The target was the hydrogenase maturation factor HypA from Bacillota.

Target sequence: MHEYPITKRIIEISQEHANKHNAKEVKQINLVVGDYSGYVASSIELYFGIIAEGTVCENAKLNIKRVKPMLKCNECESLFVRKPFSFECPYCGGQGSPTEIGHEFYIESIEI

Starting nanobody, numbered sequentially along the chain: QVQLVESGGGLVQAGGSLRLSCAASGSISSLYIMGWYRQAPGKERELVAAISSLDSTKYADSVKGRFTISRDNAKNTVYLQMNSLKPEDTAVYYCNFRSGIRLGPGGYTDEYWGKGTPVTVSS

Modelled complex:
């Protein structure tokens, strides 16, 4: 249920985009969903298949790019994916700090 | 990586008009939100106007009816037409760019800022 309202919103936004461009159908919707966004990509795909029926999105491909969380090194400022149970930068050995990378949740593009 | 270049700021008398431009370049997604924020000395940066790539707009109450935001999709450029300017509109105006159309509360998108363009409205 958490993903049902947001999947409905994705379809509504995509319909608005198609309407503004006088398109009769949506061909593809490209989402970015971070692993730490709080949303499950497979649930969105499931609800999309159900809710899109009878809309301009009914034949649209739903393409979801997942983003792994990343740290930023406090010393060299490199971005890296952490190893389990570690905050250590693989490039310089410094301590990494959390970033917003992996918290993404947005529509990147709509193809019509 | 998105770069933003503002232009059109300057000195103008109260009641006058200015048109700000912000050109975005680099890795530009087909969906985005661009907008203008302003910061007067000693004050917090505040939203002035924003427009999405779907042409949805939002305005601060203090500028409604006087300012109009618009965009040119072919140039990835947004414009702020500022009419009936008041001394209270004096600030540095910053362009803002956010990738994609954000979904759900707390959803992150990449955010980018311009260097700012000063606007001074004399009485």
């Amino acid at each position: 249920m958490h993903e049902y309202p947001i999947t409905k919103r994705i379809i509504e936004i995509s319909q608005e985009h198609a309407n503004k461009h006088n398109a009769k159908e949506v061909k593809q919707i490209n989402l970015v969903v971070g692993d730490y966004s709080g949303y499950v990509a497979s649930s969105i795909e499931l609800y999309f298949g159900i809710i899109a029926e009878g809309t301009v999105c009914e034949n649209a491909k739903l393409n979801i790019k997942r983003v792994k969380p990343m740290l930023k090194c406090n010393e060299c400022e490199s971005l890296f994916v952490r190893k389990p149970f570690s905050f250590e930068c693989p490039y310089c050995g410094g301590q990494g700090s959390p970033t917003e990378i992996g918290h993404e949740f947005y529509i990147e593009s709509i193809e019509i | 990586q998105v770069q933003l270049v503002e232009s059109g700021g300057g000195l103008v008398q109260a009641g006058g008009s200015l048109r700000l431009s912000c050109a975005a370049s680099g890795s530009i997604s087909s969906l985005y939100i661009m907008g203008w924020y302003r910061q007067a000395p000693g004050k917090e940066r505040e939203l002035v106007a924003a427009i999405s790539s779907l042409d949805s707009t939002k305005y601060a109450d203090s500028v409604k009816g006087r300012f109009t935001i618009s965009r040119d999709n072919a140039k990835n450029t947004v414009y702020l037409q500022m009419n009936s300017l008041k001394p209270e509109d004096t600030a540095v105006y910053y362009c803002n760019f956010r990738s994609g159309i954000r979904l759900g509360p707390g959803g992150y998108t990449d955010e980018y800022w311009g260097k700012g363009t000063p606007v001074t409205v004399s009485s």

All structures and outcomes reported here come from computed predictions of the interface, and no affinity was measured.

The first round changed binder Ile101 to Thr and Thr109 to Phe, both in CDR3. Ile101 had formed a backbone-to-backbone hydrogen bond with target Ile107, while Thr109 had grazed target Tyr106. The result was a large predicted loss of affinity, and the starting sequence remained the working design. No binding mode could be modelled reliably. A more polar side chain at 101 may have unsettled the backbone pairing, but the two mutations could not be separated.

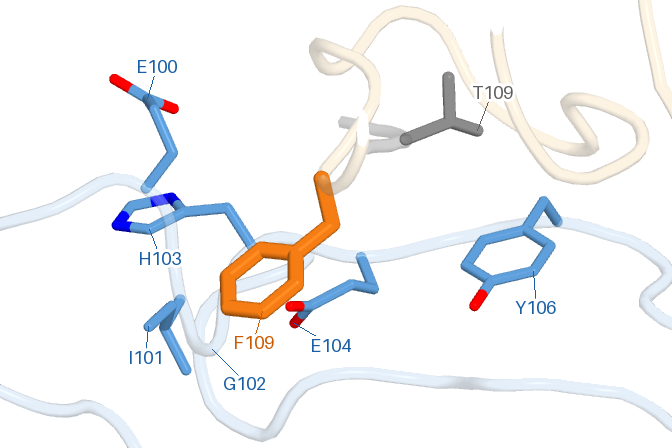
Thr109 to Phe, overlaid on the earlier pose near target Glu104 and Tyr106, with the old side chain gray, the new one orange and target residues blue. Throughout, dashed lines are the polar contacts of just the one model drawn; the text follows the consensus of the predictions, so the two can differ.

The next round combined binder Leu31 to Ser with Tyr108 to Phe. Leu31, in CDR1, had rested against target strand residues Ile107, Ser109 and Ile110, and Tyr108, in CDR3, had brushed target Tyr106. The pair was expected to reduce affinity greatly and left the complex poorly defined. Serine's inability to cover the target isoleucines was a plausible cause.

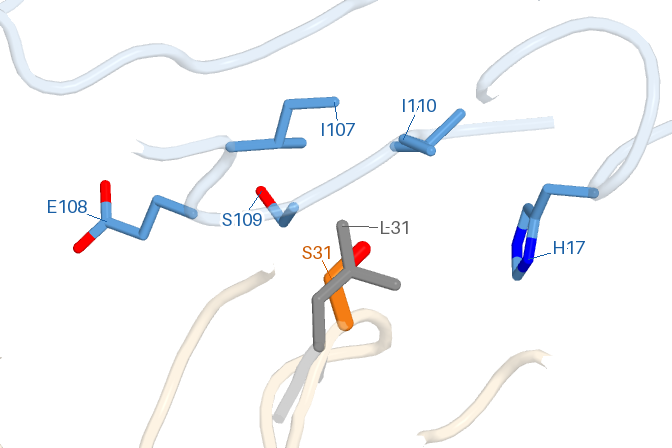
Leu31 to Ser beside target Ile107, Ser109 and Ile110.

Binder Leu31 to Lys was then paired with Leu54 to Val. Leu31 had covered that same strand patch, and Leu54, in CDR2, had leaned on target helix residue His17. A large predicted loss followed, with no dependable pose. Either a charge on a mostly nonpolar patch or valine's shorter reach could have been responsible.

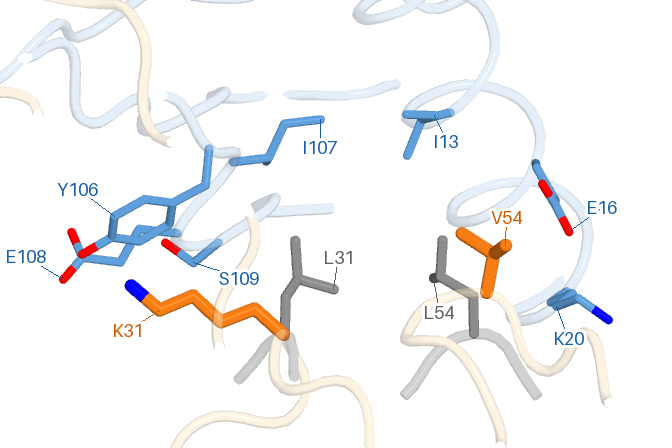
Leu31 to Lys and Leu54 to Val, overlaid on the earlier pose near target Glu16, Lys20 and Ile107.

In round four, binder Thr109, at the edge of target Tyr106, was changed to Ser. Predicted affinity was essentially unchanged, and the working design stayed as it was. Ser109 formed a hydrogen bond to Tyr106, which perhaps added little because water can satisfy the same polar groups.

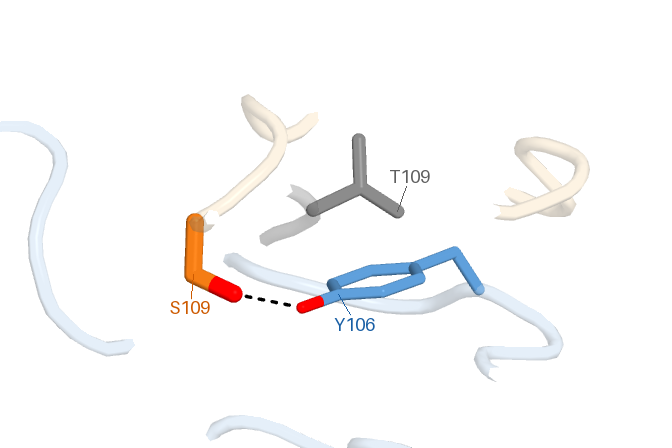
Thr109 to Ser beside target Tyr106, with the old binder overlaid on the new pose.

Round five changed binder Ser30 to Gly and Gly100 to Leu. Ser30, in CDR1, had no persistent target contact, whereas Gly100, in CDR3, had skimmed target Tyr106 and Ile107. Together they were expected to reduce affinity sharply, and the binder could not be placed with confidence. Glycine may have allowed a close approach or a backbone shape that larger residues could not.

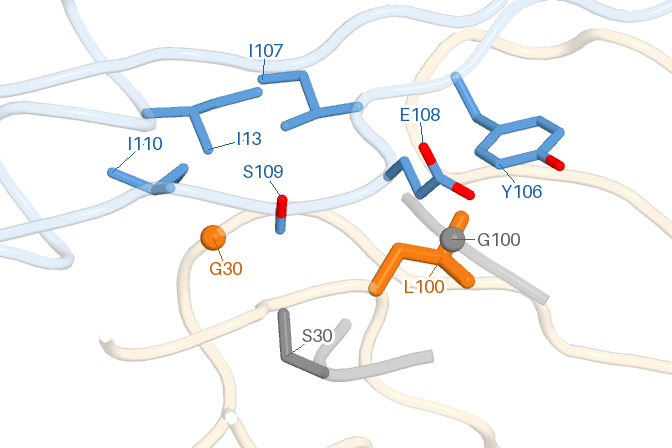
Gly100 to Leu and Ser30 to Gly near target Tyr106, Ile107 and Glu108.

Binder Leu103 to Gly was tested alone. This CDR3 leucine had nestled among target helix residues Ile6 and Ile10 and strand residues Phe105, Tyr106 and Ile107, with its backbone hydrogen-bonded to that of Phe105. The predicted loss was large, and no reliable complex emerged. Glycine can still make backbone hydrogen bonds, so the likely causes were an emptied hydrophobic site and a looser loop.

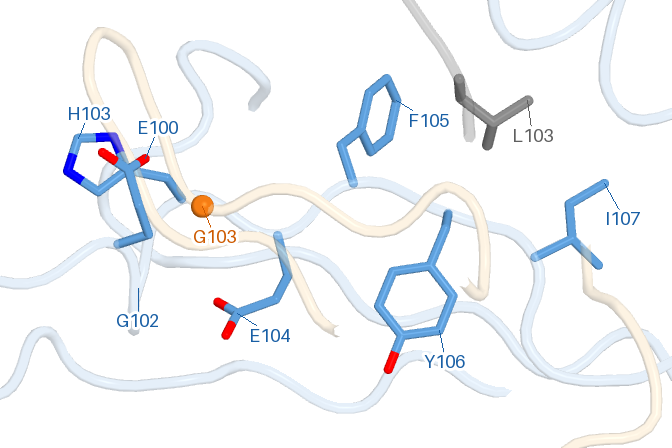
Leu103 to Gly, overlaid on the earlier pose near target Phe105, Tyr106 and Ile107.

The seventh round introduced binder Ser56 to Phe in CDR2 and Ser99 to Phe in CDR3. Ser56 had made no lasting target contact, and Ser99 only a glancing one with target Tyr106. Affinity was expected to fall steeply, and the pose became uncertain. The contacts did not explain this, although bulky rings might have distorted either loop.

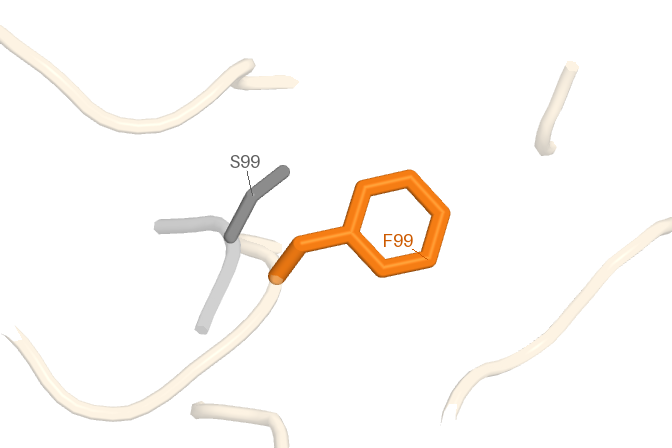
Ser99 to Phe, with no target residue close enough to be drawn.

Binder Leu31 to Tyr came next, together with Arg102 to Glu. Leu31 had lain against target Ile107, Ser109 and Ile110, while Arg102, in CDR3, had lightly contacted target Phe105 and Tyr106. This combination gave a large predicted loss and no trustworthy binding mode. The ring may have fitted the strand patch poorly, or the charge reversal may have disturbed CDR3.

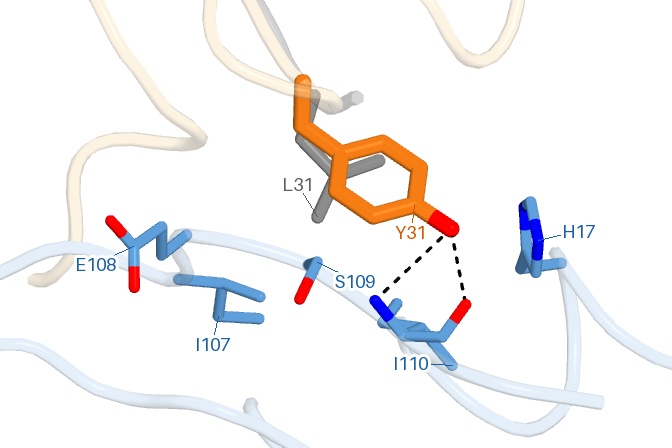
Leu31 to Tyr near target His17, Ile107 and Ile110.

Round nine changed only binder Arg102, that loose neighbour of target Phe105 and Tyr106, to Leu. The mutation was expected to reduce affinity and was not retained. Leu102 made a backbone hydrogen bond to target Arg9, but binder Leu103 lost contact with target Ile6. Position 102 therefore seemed to influence how the adjacent leucine was seated.

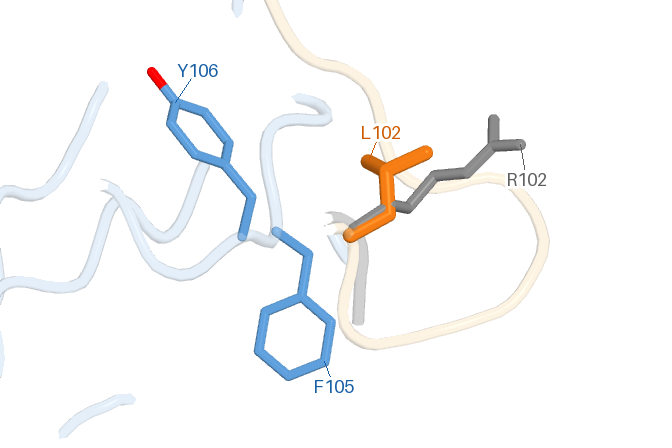
Arg102 to Leu beside target Phe105 and Tyr106.

In round ten, binder Ser99, which had just reached target Tyr106, was changed to Pro. This was expected to enhance affinity, and the variant became the working design. Pro99 itself had no consistent target contact. Further along CDR3, however, binder Gly107 gained a backbone hydrogen bond to target Glu100, and binder Tyr108 gained one to target Glu104 while settling against target Ile101. Proline restricts backbone rotation and probably favored a loop shape that brought these residues to the target.

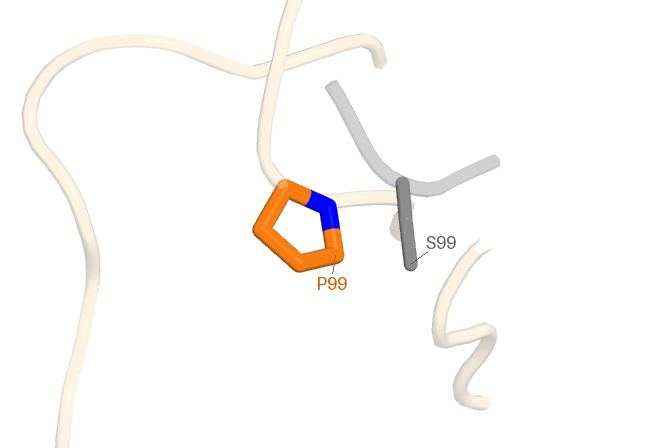
Ser99 to Pro, with no target residue near enough to be drawn.

On this background, binder Arg102, still in marginal contact with target Phe105 and Tyr106, was changed to Ser. A large predicted loss ruled the variant out. Ser102 grazed the same residues and target Arg9, but binder Gly104 lost its backbone pairing with target Phe105, and binder Gly107 its bond to target Glu100. Binder Tyr108 moved from target Ile101 onto target His103 and Glu104, pairing with the His103 backbone. The new contacts apparently did not compensate for the rearranged loop.

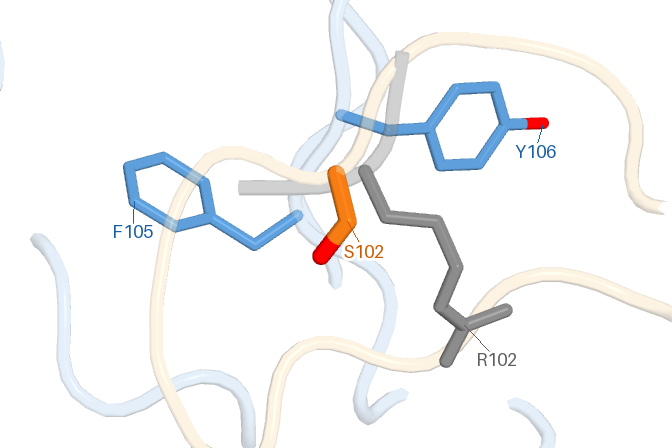
Arg102 to Ser beside target Phe105 and Tyr106.

Round twelve combined binder Gly100 to Pro with Leu103 to Asn. Gly100 had been brushing target Ile107 and Glu108, and Leu103 had filled the site between the target helix and strand. The pair was expected to reduce affinity severely and yielded no credible pose. A polar amide would be ill suited to that hydrophobic site, and proline may also have imposed an unsuitable bend at 100.

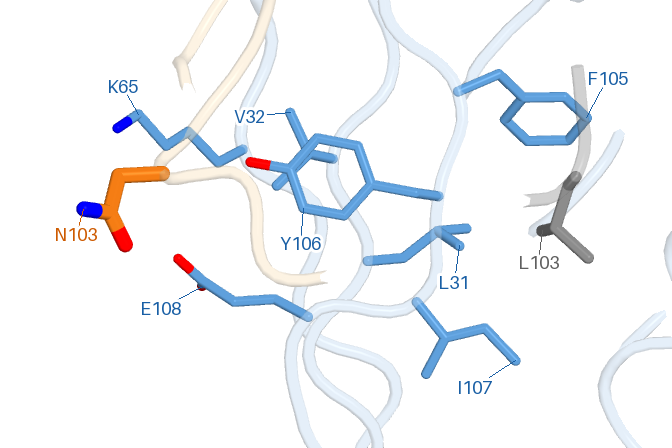
Leu103 to Asn, overlaid on the earlier pose near target Phe105, Tyr106 and Ile107.

Binder Tyr108 to Phe and Thr109 to Leu were then made together. Tyr108 had rested on target Glu100 and Ile101, with a backbone hydrogen bond to target Glu104, and Thr109 had lain against target Tyr106. The outcome was a predicted gain, and both mutations entered the working design. Phe108 now sat against Tyr106, while Leu109 reached target Val32, Val67 and Glu104 and made a backbone hydrogen bond to Tyr106. Binder Ile101 picked up target Ile13, although binder Leu31 lost target Ile107 and binder Gly107 lost its bond to target Glu100. Covering the valines offered a plausible explanation, but neither mutation was tested alone. The acceptance of Phe108 here also pointed to Ser31 as the likelier problem in round two.

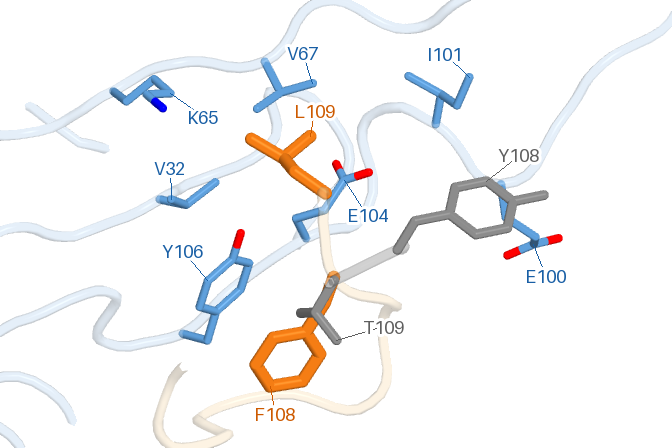
Thr109 to Leu and Tyr108 to Phe near target Val32, Val67, Glu104 and Tyr106.

Round fourteen changed binder Ile33 to Thr and Arg102 to Pro. Ile33, in CDR1, had no regular target contact, and Arg102 had skirted target Arg9, Phe105 and Tyr106. The pair was expected to enhance affinity and was carried forward. Thr33 stayed clear of the target and Pro102 kept the same faint contacts, while binder Leu54 and Ile101 lost their packing against target Lys20 and Ile13, respectively. The contacts thus did not explain the gain. Proline might have braced the loop beside Leu103 as leucine and serine could not, though Thr33 may also have contributed.

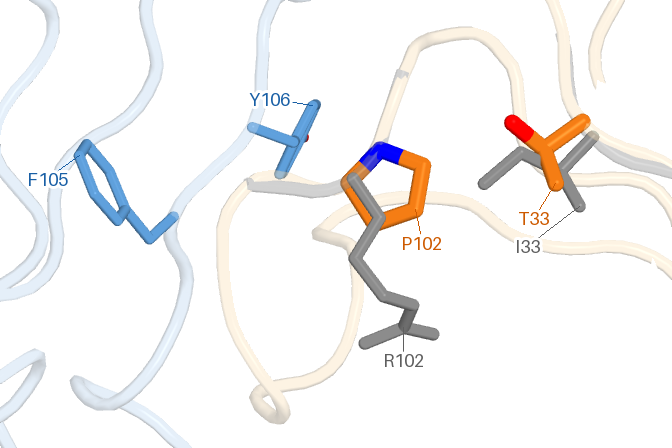
Arg102 to Pro and Ile33 to Thr, with target Phe105 and Tyr106.

Binder Leu31 to Phe was next combined with Leu103 to Gly. Leu31 had by then spanned target His17, Ile107, Ser109 and Ile110, and Leu103 still occupied its hydrophobic site. The predicted loss was large, and the complex could not be modelled with confidence. Since Gly103 alone had produced a similar result, little could be concluded about Phe31.

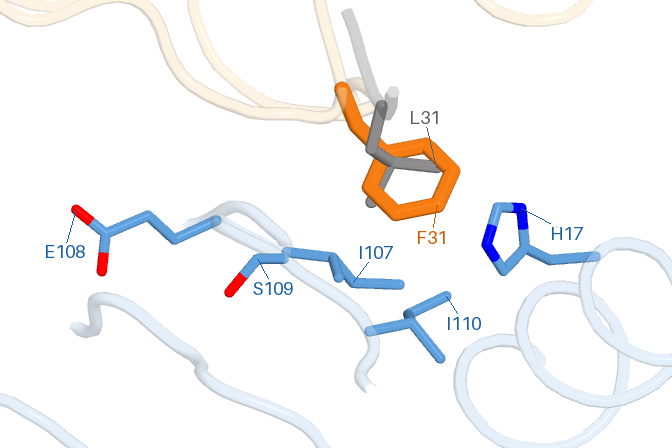
Leu31 to Phe near target His17, Ile107 and Ile110.

Round sixteen changed binder Leu54 to Gly and Gly100 to His. Leu54 had lain along target Glu16 and His17, with a backbone hydrogen bond to target Lys20, and Gly100 had skimmed target Ile107 and Glu108. These mutations were expected to reduce affinity greatly, and no dependable pose was found. Lost helix contact, crowding at position 100, or both could have been the cause.

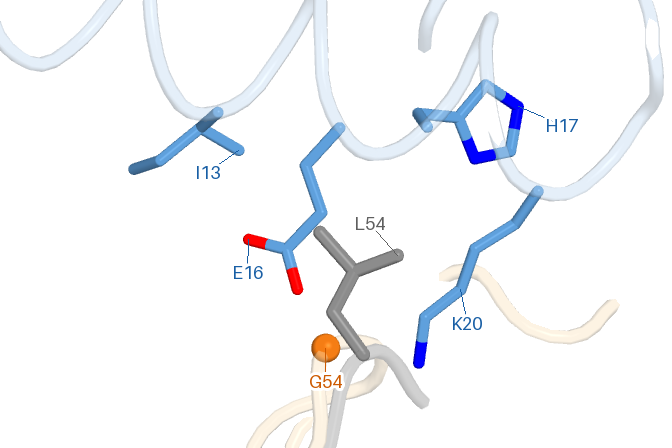
Leu54 to Gly, overlaid on the earlier pose near target Glu16, His17 and Lys20.

The best design overall came from round fourteen and carried Ile33 to Thr, Ser99 to Pro, Arg102 to Pro, Tyr108 to Phe and Thr109 to Leu. It had a confidently modelled interface and a large predicted gain in affinity over the start.

Final sequence: QVQLVESGGGLVQAGGSLRLSCAASGSISSLYTMGWYRQAPGKERELVAAISSLDSTKYADSVKGRFTISRDNAKNTVYLQMNSLKPEDTAVYYCNFRPGIPLGPGGFLDEYWGKGTPVTVSS

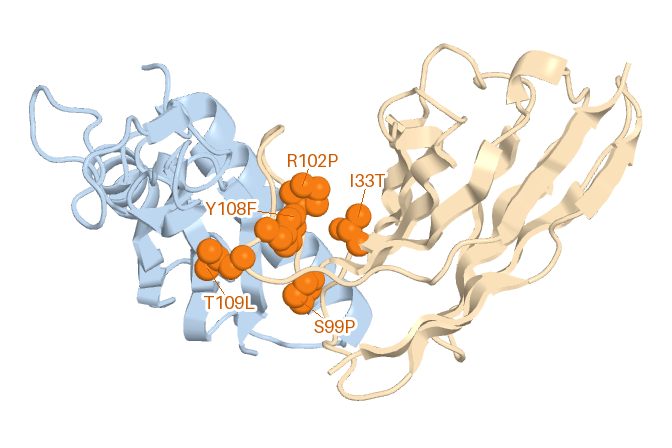
The final complex, with the target pale blue, the binder pale orange and the side chains that differ from the start as orange spheres.

Taken together, the predictions favored a binder whose CDR3 followed the target strand, pairing the backbone of binder Ile101 with target Ile107 and those of binder Leu103 and Gly104 with target Phe105. The clearest side-chain preference was for leucine at binder position 103, against target Ile6, Ile10, Phe105, Tyr106 and Ile107. The favored interface also placed an aromatic ring at binder position 108 against target Tyr106 and an aliphatic side chain at 109 over target Val32 and Val67. Binder Leu31 covered target Ile107 and Ile110, and binder Leu54 lay along target Glu16 and His17. Binder Asp55 formed a salt bridge with target Lys20, which also lay close to the like-charged framework Arg71, though neither binder position was varied.

Proline was favored at binder position 99 and, alongside Thr33, at 102, probably because it shaped the loop. The predictions argued against glycine at 103 and against leucine or serine at 102. They also discouraged replacing binder Leu31, Leu54, Gly100 or Ile101, although that evidence came only from paired mutations.